# Recognition of a CopG family regulator by a helical minibinder

The target was a bacterial protein annotated as a CopG family transcriptional regulator: MNRRTFCLATAVALVGLPLAAHAETLHATLYKNPQCSCCEGYAAYLRNNGFEVDVKATNDLAQISLKTGVPANLQGCHTMFIDGYVVDGHVPVKTLRKLLTEKPAIAGITLPGMPTGSPGMVGKKKGPFTIYAITKDRTAPTVYATE

The starting design was a minibinder of 93 residues: MRLSRRERRRLRRRAKRELERIVEQWLERIADSMPEDYLAMLRRQIKAALLEYDEDDVVEALLRVIDDFEAENPDVGLDPDDYEEMRRIVRSQ

Structure prediction before any mutation:
Amino acid sequence: MNRRTFCLATAVALVGLPLAAHAETLHATLYKNPQCSCCEGYAAYLRNNGFEVDVKATNDLAQISLKTGVPANLQGCHTMFIDGYVVDGHVPVKTLRKLLTEKPAIAGITLPGMPTGSPGMVGKKKGPFTIYAITKDRTAPTVYATE
Amino acid sequence: MRLSRRERRRLRRRAKRELERIVEQWLERIADSMPEDYLAMLRRQIKAALLEYDEDDVVEALLRVIDDFEAENPDVGLDPDDYEEMRRIVRSQ
């Protein structure tokens, strides 16, 4: 009886692992200028890290950016939407997961520019990445994370 | 004699359209001086500033875009004289 129950319990535990794998995959929509190649590199980086990314090329990126509250001088080369947040630029997955776990009361985050060595960019990292938190009321951005 | 709020808005929109045109001409002149991805990002930042700010604020917004782009992208190969020309253009409007 205990050996048969133990074997059934073991089989149930193995089935339980697939149930944990039913956690929803995070879905992102990434808007880019049609000619942005590093944005495709960023999308590939996120897919390799377990995200589902829908890339949309558009000539209206500046209009999309207007709705996000990311100041012009702090914008990167693309705008991404995930879990109700804006993520602008080449934000490393560690900070992205931090955002999605903490779920802070902000509009989103940005890594300004296209720093060398950031995800999807070529070259070596030359210093820390400063990632800013953005609010829709255009309050002065604050540092969200340093990588 | 003061301009009405409506007249000031009309002059403001006209001034912004001229600034946008002149800035686009500058971007076309420097297009071969940097990689396409960097040019596209600078154009995005400039266009965002022009859409987001009225003429009272857009000059300062564009100057900040230029300053931050220069500081963050030293390897782009655009020389200081090109950045100063842009600043001069923006300030003259």

Most of the site was covered by the binder's second helix, which ran from target Cys38 and Met114, across the loop bearing target Gln75 to His78, to the helix around target Ala62. The binder's third helix lay against target Asn73, and binder Asp75, in the following loop, formed a salt bridge with target Lys126.

All structures and binding changes described here were computed predictions, not measurements. Each candidate carried one mutation of the baseline, meaning the best design so far, and was compared with it.

## Along the second helix

The first candidate, Leu51Gln, replaced a binder leucine that rested against target Ala62 and Gln63. It was predicted to hold the target far more loosely than the baseline did, and leucine was retained. The variant could not be placed on the target with confidence, so its contacts were unknown. A polar amide was probably a poor substitute for hydrocarbon against this helical surface.

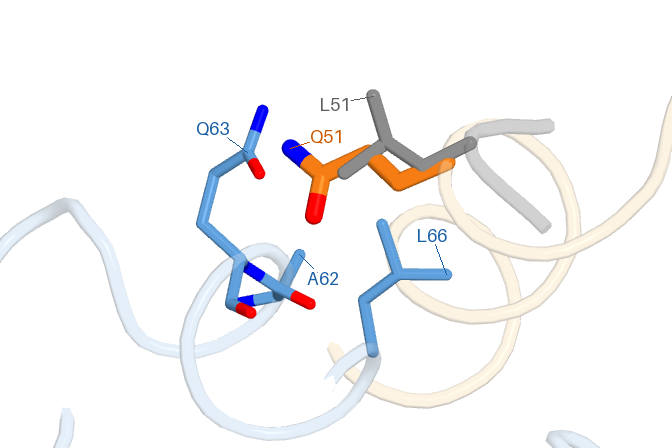
Leu51Gln is overlaid on the baseline pose, with the old side chain in gray, the new one in orange, and target Ala62, Gln63 and Leu66 in blue. Throughout, dashed lines are the polar contacts of just the one model drawn; only those that persist from model to model count as bonds in the text.

Ala40Phe put an aromatic ring where the binder's methyl group had only grazed target Asn33. The predicted affinity was higher, and this candidate became the baseline. Phe40 lay against target Asn33 and Gln35, while binder Asp37 gained a contact with target Cys36. The ring seemed to cover a surface that alanine was too short to reach.

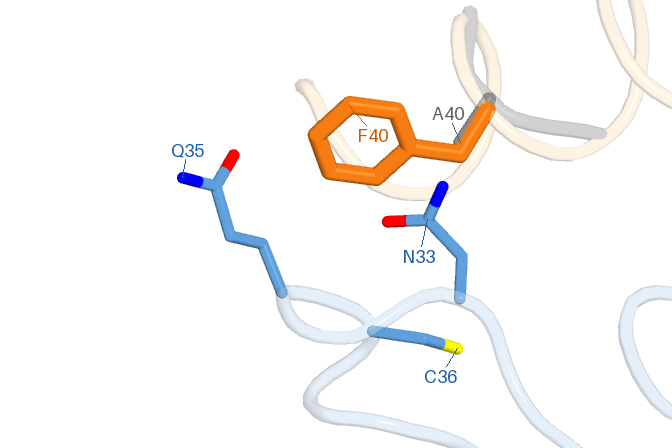
Ala40Phe is shown beside target Asn33, Gln35 and Cys36.

## Facing target Asn73 and Asn33

In the binder's third helix, Asp68Ser shortened and neutralized a side chain that touched target Asn73 and hydrogen-bonded to it. The variant showed a computed gain in affinity and was carried forward. Serine kept both interactions, so the contacts did not explain the gain. A hydroxyl may have supplied the bond without the cost of stripping water from a carboxylate.

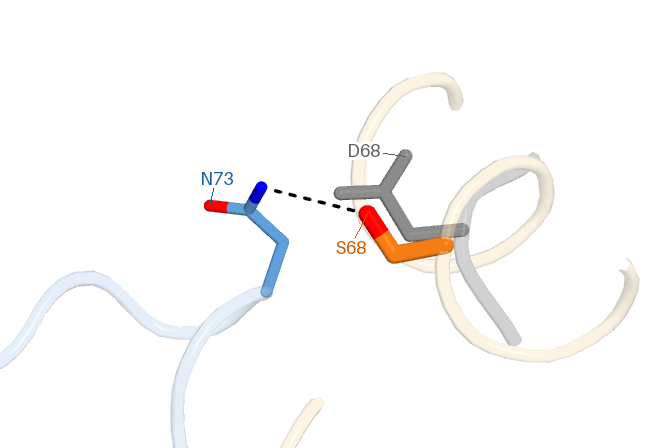
Asp68Ser is shown with target Asn73.

Phe40Asp exchanged the binder's ring on target Asn33 and Gln35 for a short acid. Against the baseline, its modelled binding was worse, and Phe40 stayed. Aspartate scarcely reached target Asn33 and Cys36, and binder Asp37 lost its contact with that cysteine. Taken with the alanine result, this suggested that the patch, although polar, favored a broad packing surface.

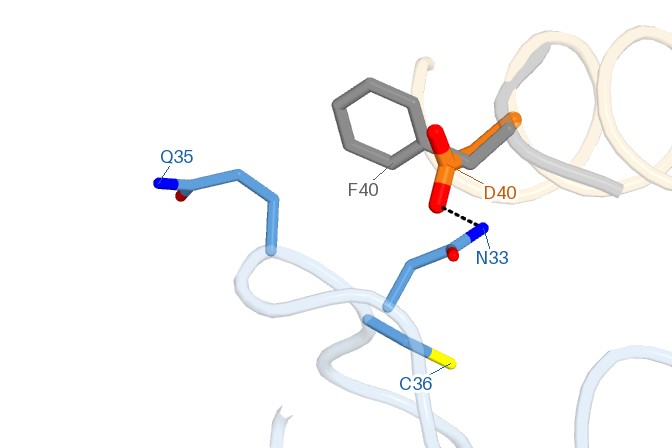
Phe40Asp is shown beside target Asn33, Gln35 and Cys36.

Arg64Tyr changed a third-helix arginine that leaned on target Asn73. The binder was expected to grip the target much more loosely, and the baseline stood. Tyrosine touched the same residue, leaving no visible cause for the loss. The arginine's charge or flexibility may have mattered.

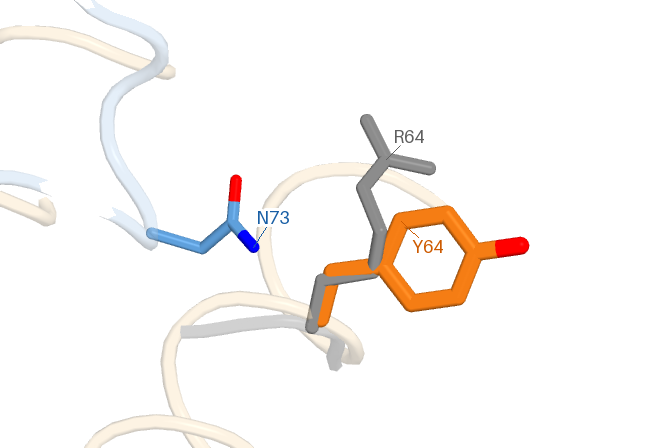
Arg64Tyr is shown with target Asn73.

Arg64Ile replaced the same arginine beside target Asn73 with a branched hydrocarbon. The predicted affinity was lower, though the drop was smaller than with tyrosine, and Arg64 was kept. Isoleucine also preserved the contact. Both substitutes lacked a long, positively charged chain, which suggested that merely touching the asparagine was not enough.

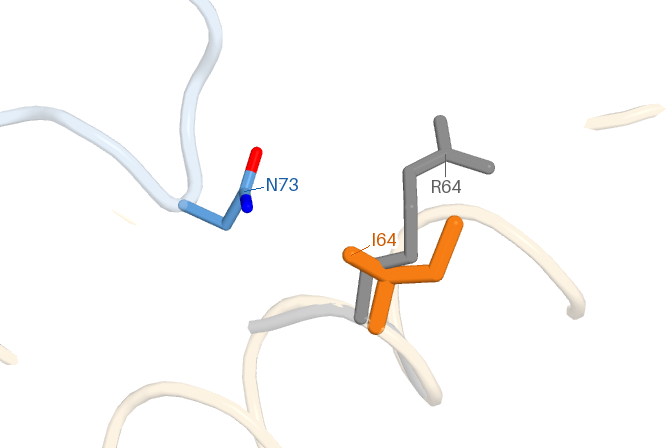
Arg64Ile is shown with target Asn73.

## The second helix against the target's loops

Ala49Leu enlarged a binder residue that only brushed target Ala72. This variant showed a computed loss in affinity and was set aside. Leucine made no better contact. Elsewhere, binder Ala48 picked up target Ala62 while binder Arg64 lost target Asn73, so the added bulk may have shifted how the helices sat.

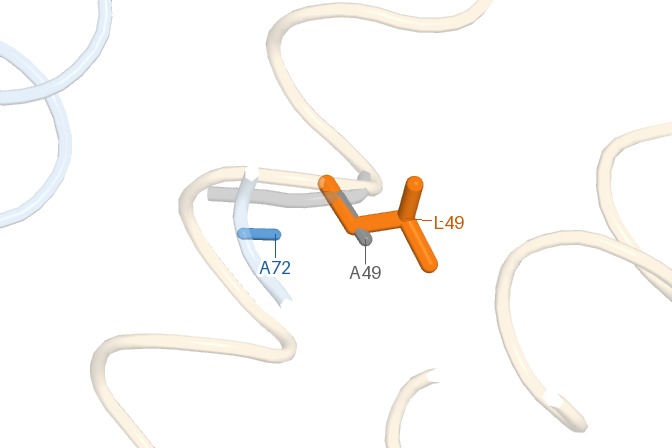
Ala49Leu is shown near target Ala72.

Tyr38His altered a binder ring that lay against target Met114 and Met121 and hydrogen-bonded to the Met114 backbone. Its modelled binding was about equivalent to that of the baseline, which kept tyrosine. Histidine retained only the packing against target Met114. The hydrogen bond and the second methionine contact therefore appeared dispensable, at least while a ring remained.

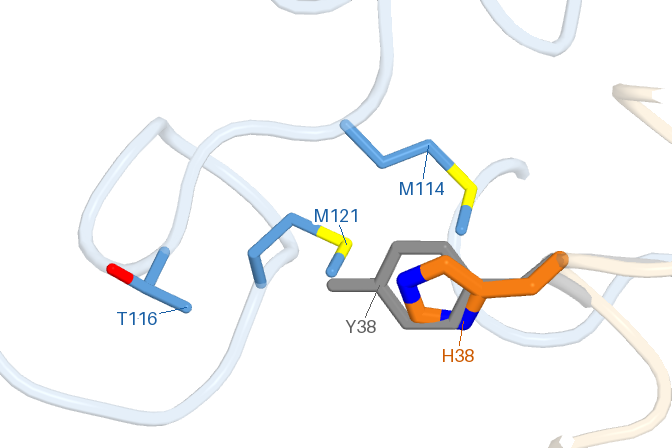
Tyr38His is shown among target Met114, Thr116 and Met121.

Arg44Glu reversed the charge of a highly connected binder residue. The arginine had packed against target Leu61 and Gln75 and formed a salt bridge with target Asp88. It had also hydrogen-bonded to target Ser65, Gln75 and Thr79, and to the backbone of target Gly76 and His78.

The mutant was predicted to hold on far more loosely, and it was dropped. No reliable bound arrangement emerged. Glutamate is shorter than arginine and cannot donate hydrogen bonds from its charged side chain, so it probably dismantled the network while also repelling target Asp88.

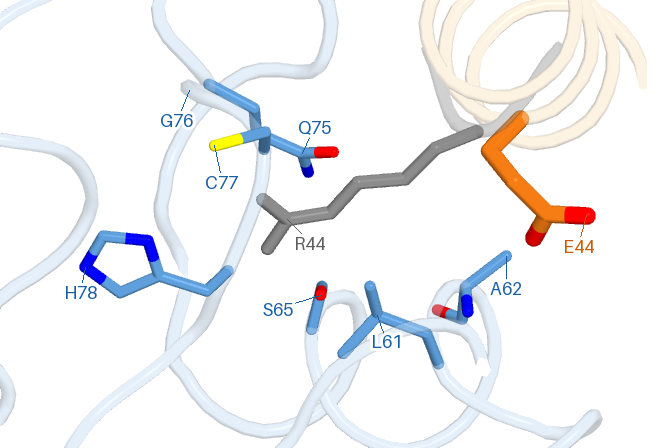
Arg44Glu is overlaid on the baseline pose, among target Leu61, Ser65, Gln75, Gly76 and His78.

Met41Ile changed the binder side chain lying across target Gly76, Cys77, Gly113 and Met114. The computed affinity was much lower, and methionine remained. Isoleucine touched the same residues, and binder Gln45 even gained a contact with target Asn73, so lost partners were not the explanation. Glycines leave the backbone exposed, and a flexible, unbranched methionine plausibly fitted that surface better than a chain branched at its base.

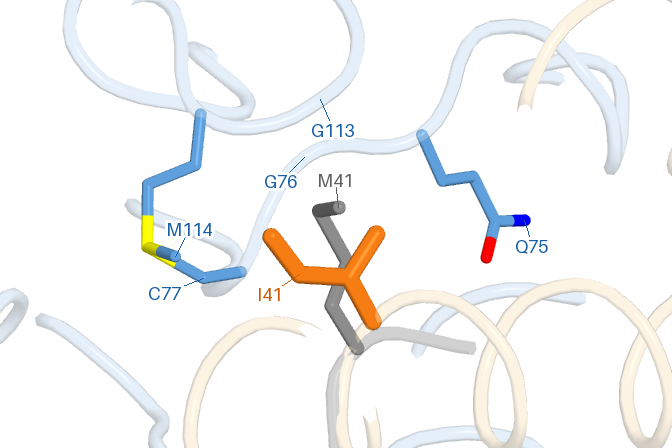
Met41Ile is shown against target Gly76, Cys77, Gly113 and Met114.

## Around target Pro112 and Ala72

Glu72Phe replaced an acid in the binder's third helix that made only glancing contact with target Pro112 and Gly113. The variant showed a predicted gain in affinity and became the baseline. Phe72 settled against target Leu74 and Pro112. In the adjoining loop, binder Asn73 gained a hydrogen bond to the backbone of target Met114, and binder Asp75 now touched and hydrogen-bonded to target Thr116. The ring likely covered a hydrophobic patch and helped seat that loop.

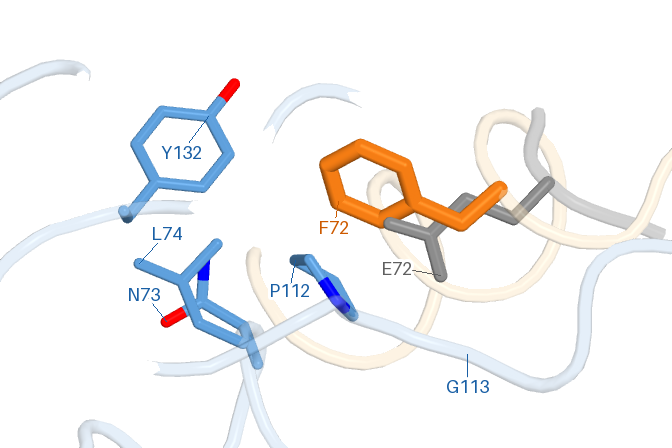
Glu72Phe is shown with target Leu74, Pro112, Gly113 and Tyr132.

Ala49Ser added a hydroxyl to the binder alanine at the fringe of target Ala72. Relative to the baseline, modelled binding was essentially unchanged, and alanine stayed. Serine was just as marginal a contact, and binder Glu52 ceased to pack against target Arg138. Given the leucine result, size seemed to matter more here than polarity.

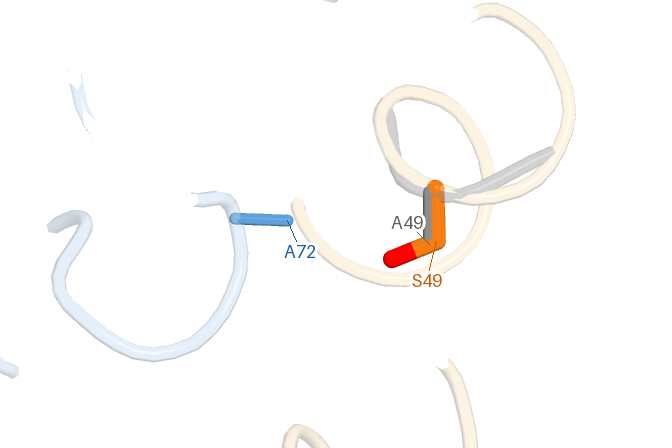
Ala49Ser is shown near target Ala72.

Phe72Trp enlarged the binder ring resting on target Leu74 and Pro112. The candidate was expected to hold the target less tightly than the baseline, so Phe72 was kept. Tryptophan still met target Pro112 but traded Leu74 for Tyr132. Of the residues tried here, only phenylalanine engaged the leucine, which suggested that this contact was valuable.

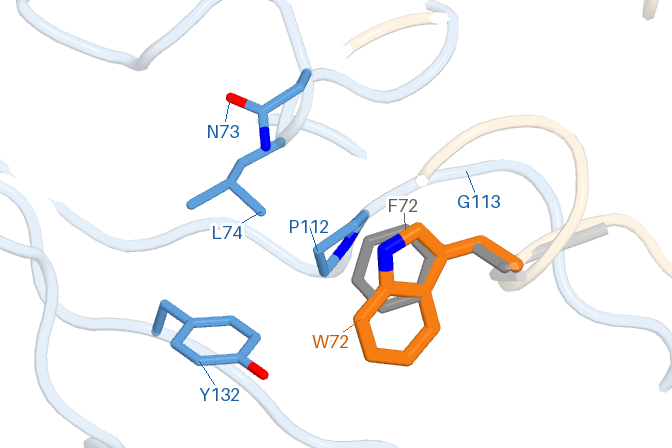
Phe72Trp is shown with target Leu74, Pro112, Gly113 and Tyr132.

## From target Met114 to Ala62

Tyr38Ile removed the binder ring that touched target Met114 and Met121 and bonded to the Met114 backbone. The predicted affinity fell, and tyrosine was retained. Like histidine, isoleucine touched only target Met114, but this time other contacts changed too. Binder Arg44 lost its packing against target His78, and binder Asn73 and Asp75 lost their hydrogen bonds to target Met114 and Thr116, although binder Ser68 gained one to the backbone of target Asn73. A flat ring may have supported this region better, with the caveat that histidine had been tested on an earlier baseline.

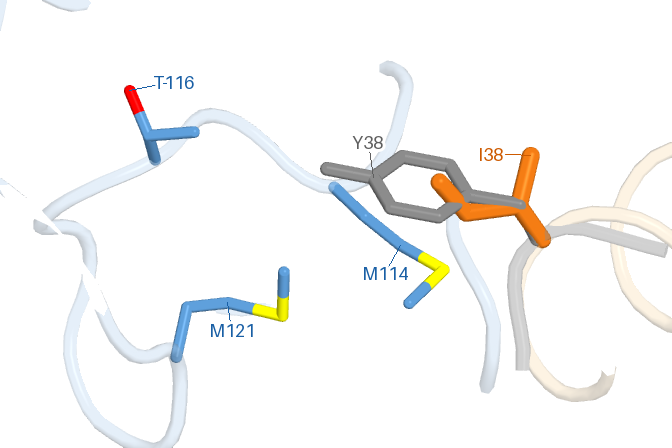
Tyr38Ile is shown among target Met114, Thr116 and Met121.

Gln45Arg lengthened a binder side chain that touched target Ala72 and hydrogen-bonded to the backbone of target Gln75. The variant showed a large computed loss in affinity and was not adopted. Arginine kept both interactions, adding packing against target Gln75 and a bond to the backbone of target Asn73. However, binder Ser68 switched its bond from that asparagine's side chain to its backbone, and binder Phe72 lost target Leu74. The larger, charged residue apparently made its contacts at its neighbors' expense.

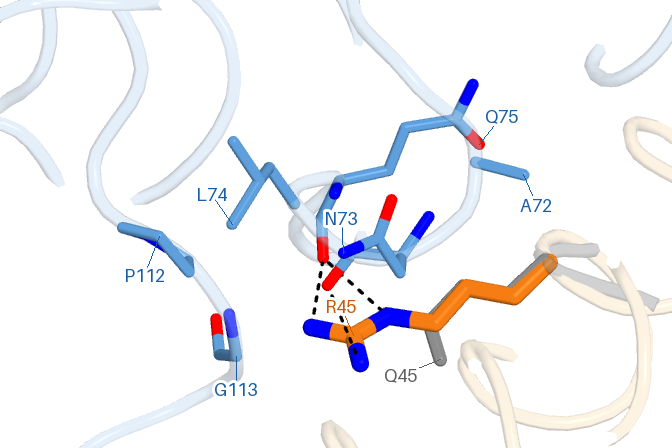
Gln45Arg is shown beside target Ala72, Asn73, Leu74 and Gln75.

Lys47Glu reversed the charge of a binder residue that, in this baseline, only skimmed target Ala62. Modelled binding roughly matched the baseline, and lysine remained. Glutamate made equally little contact, and binder Glu52 no longer packed against target Arg138. The position was probably too peripheral for its charge to count.

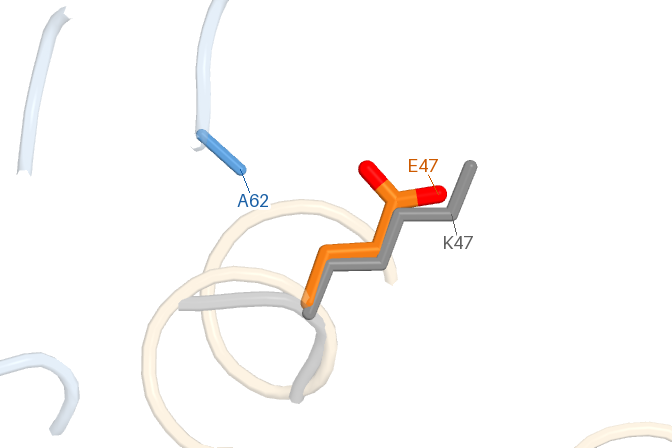
Lys47Glu is shown near target Ala62.

## The third helix over target Asn73

Val65Leu extended a hydrophobic binder residue in contact with target Ala72 and Asn73. The candidate was predicted to hold on about as tightly as the baseline, which kept valine. Leucine touched only target Asn73, suggesting some latitude in the shape of this side chain.

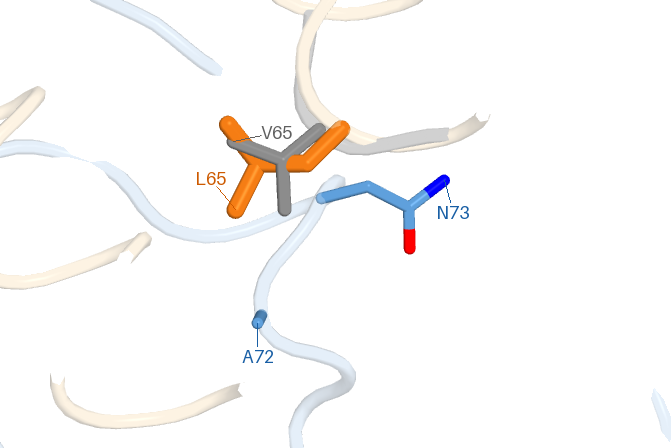
Val65Leu is shown with target Ala72 and Asn73.

Ser68Arg put a long cation in place of the binder serine that touched and hydrogen-bonded to target Asn73. The expected affinity was lower, and serine stayed. Arginine kept the contact but not the bond, and binder Asp75 lost both its bond and its packing with target Thr116. Since serine outperformed aspartate as well, a small, neutral hydrogen-bonding group seemed to suit this position.

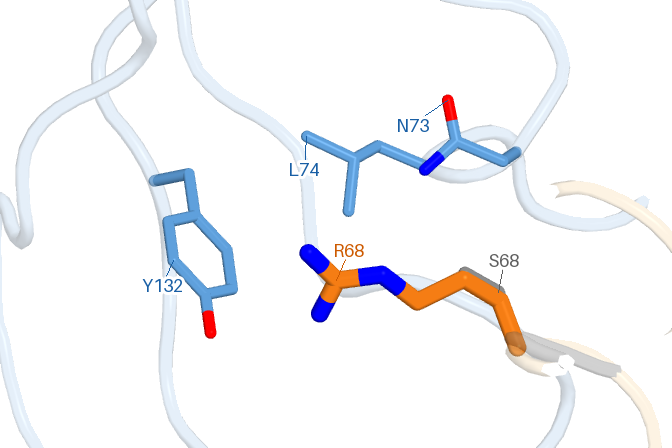
Ser68Arg is shown with target Asn73, Leu74 and Tyr132.

## The interface as a whole

The best design combined Ala40Phe/Asp68Ser/Glu72Phe. Its interface was modelled with confidence, and it was predicted to bind far better than the starting design.

Its sequence was: MRLSRRERRRLRRRAKRELERIVEQWLERIADSMPEDYLFMLRRQIKAALLEYDEDDVVEALLRVIDSFEAFNPDVGLDPDDYEEMRRIVRSQ

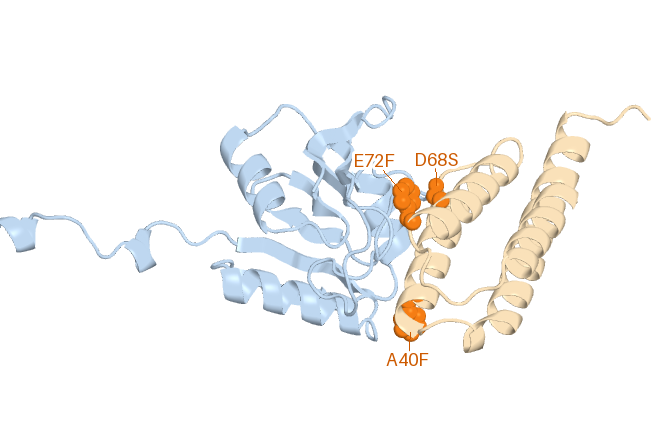
The whole final complex is shown with the target in pale blue, the binder in pale orange, and the side chains of Ala40Phe/Asp68Ser/Glu72Phe as orange spheres.

The predictions favored a binder anchored by its second helix, with Arg44 in the polar network around target Asp88, Met41 across the target's glycine-bearing loops, Gln45 at the backbone of target Gln75, and Leu51 against target Ala62 and Gln63. Around that core, they favored phenylalanine at binder positions 40 and 72 and a ring, tyrosine or histidine, at position 38. Facing target Asn73, they preferred binder Arg64, a small neutral Ser68, and valine or leucine at position 65.

Binder position 47 tolerated either charge, and position 49 accepted either small residue tried. The changes to avoid, as modelled, were an acid at binder position 40 or 44, a polar amide at 51, isoleucine at 38 or 41, a hydrophobic or aromatic replacement at 64, and extra bulk at 45, 49 or 68 or beyond phenylalanine at 72.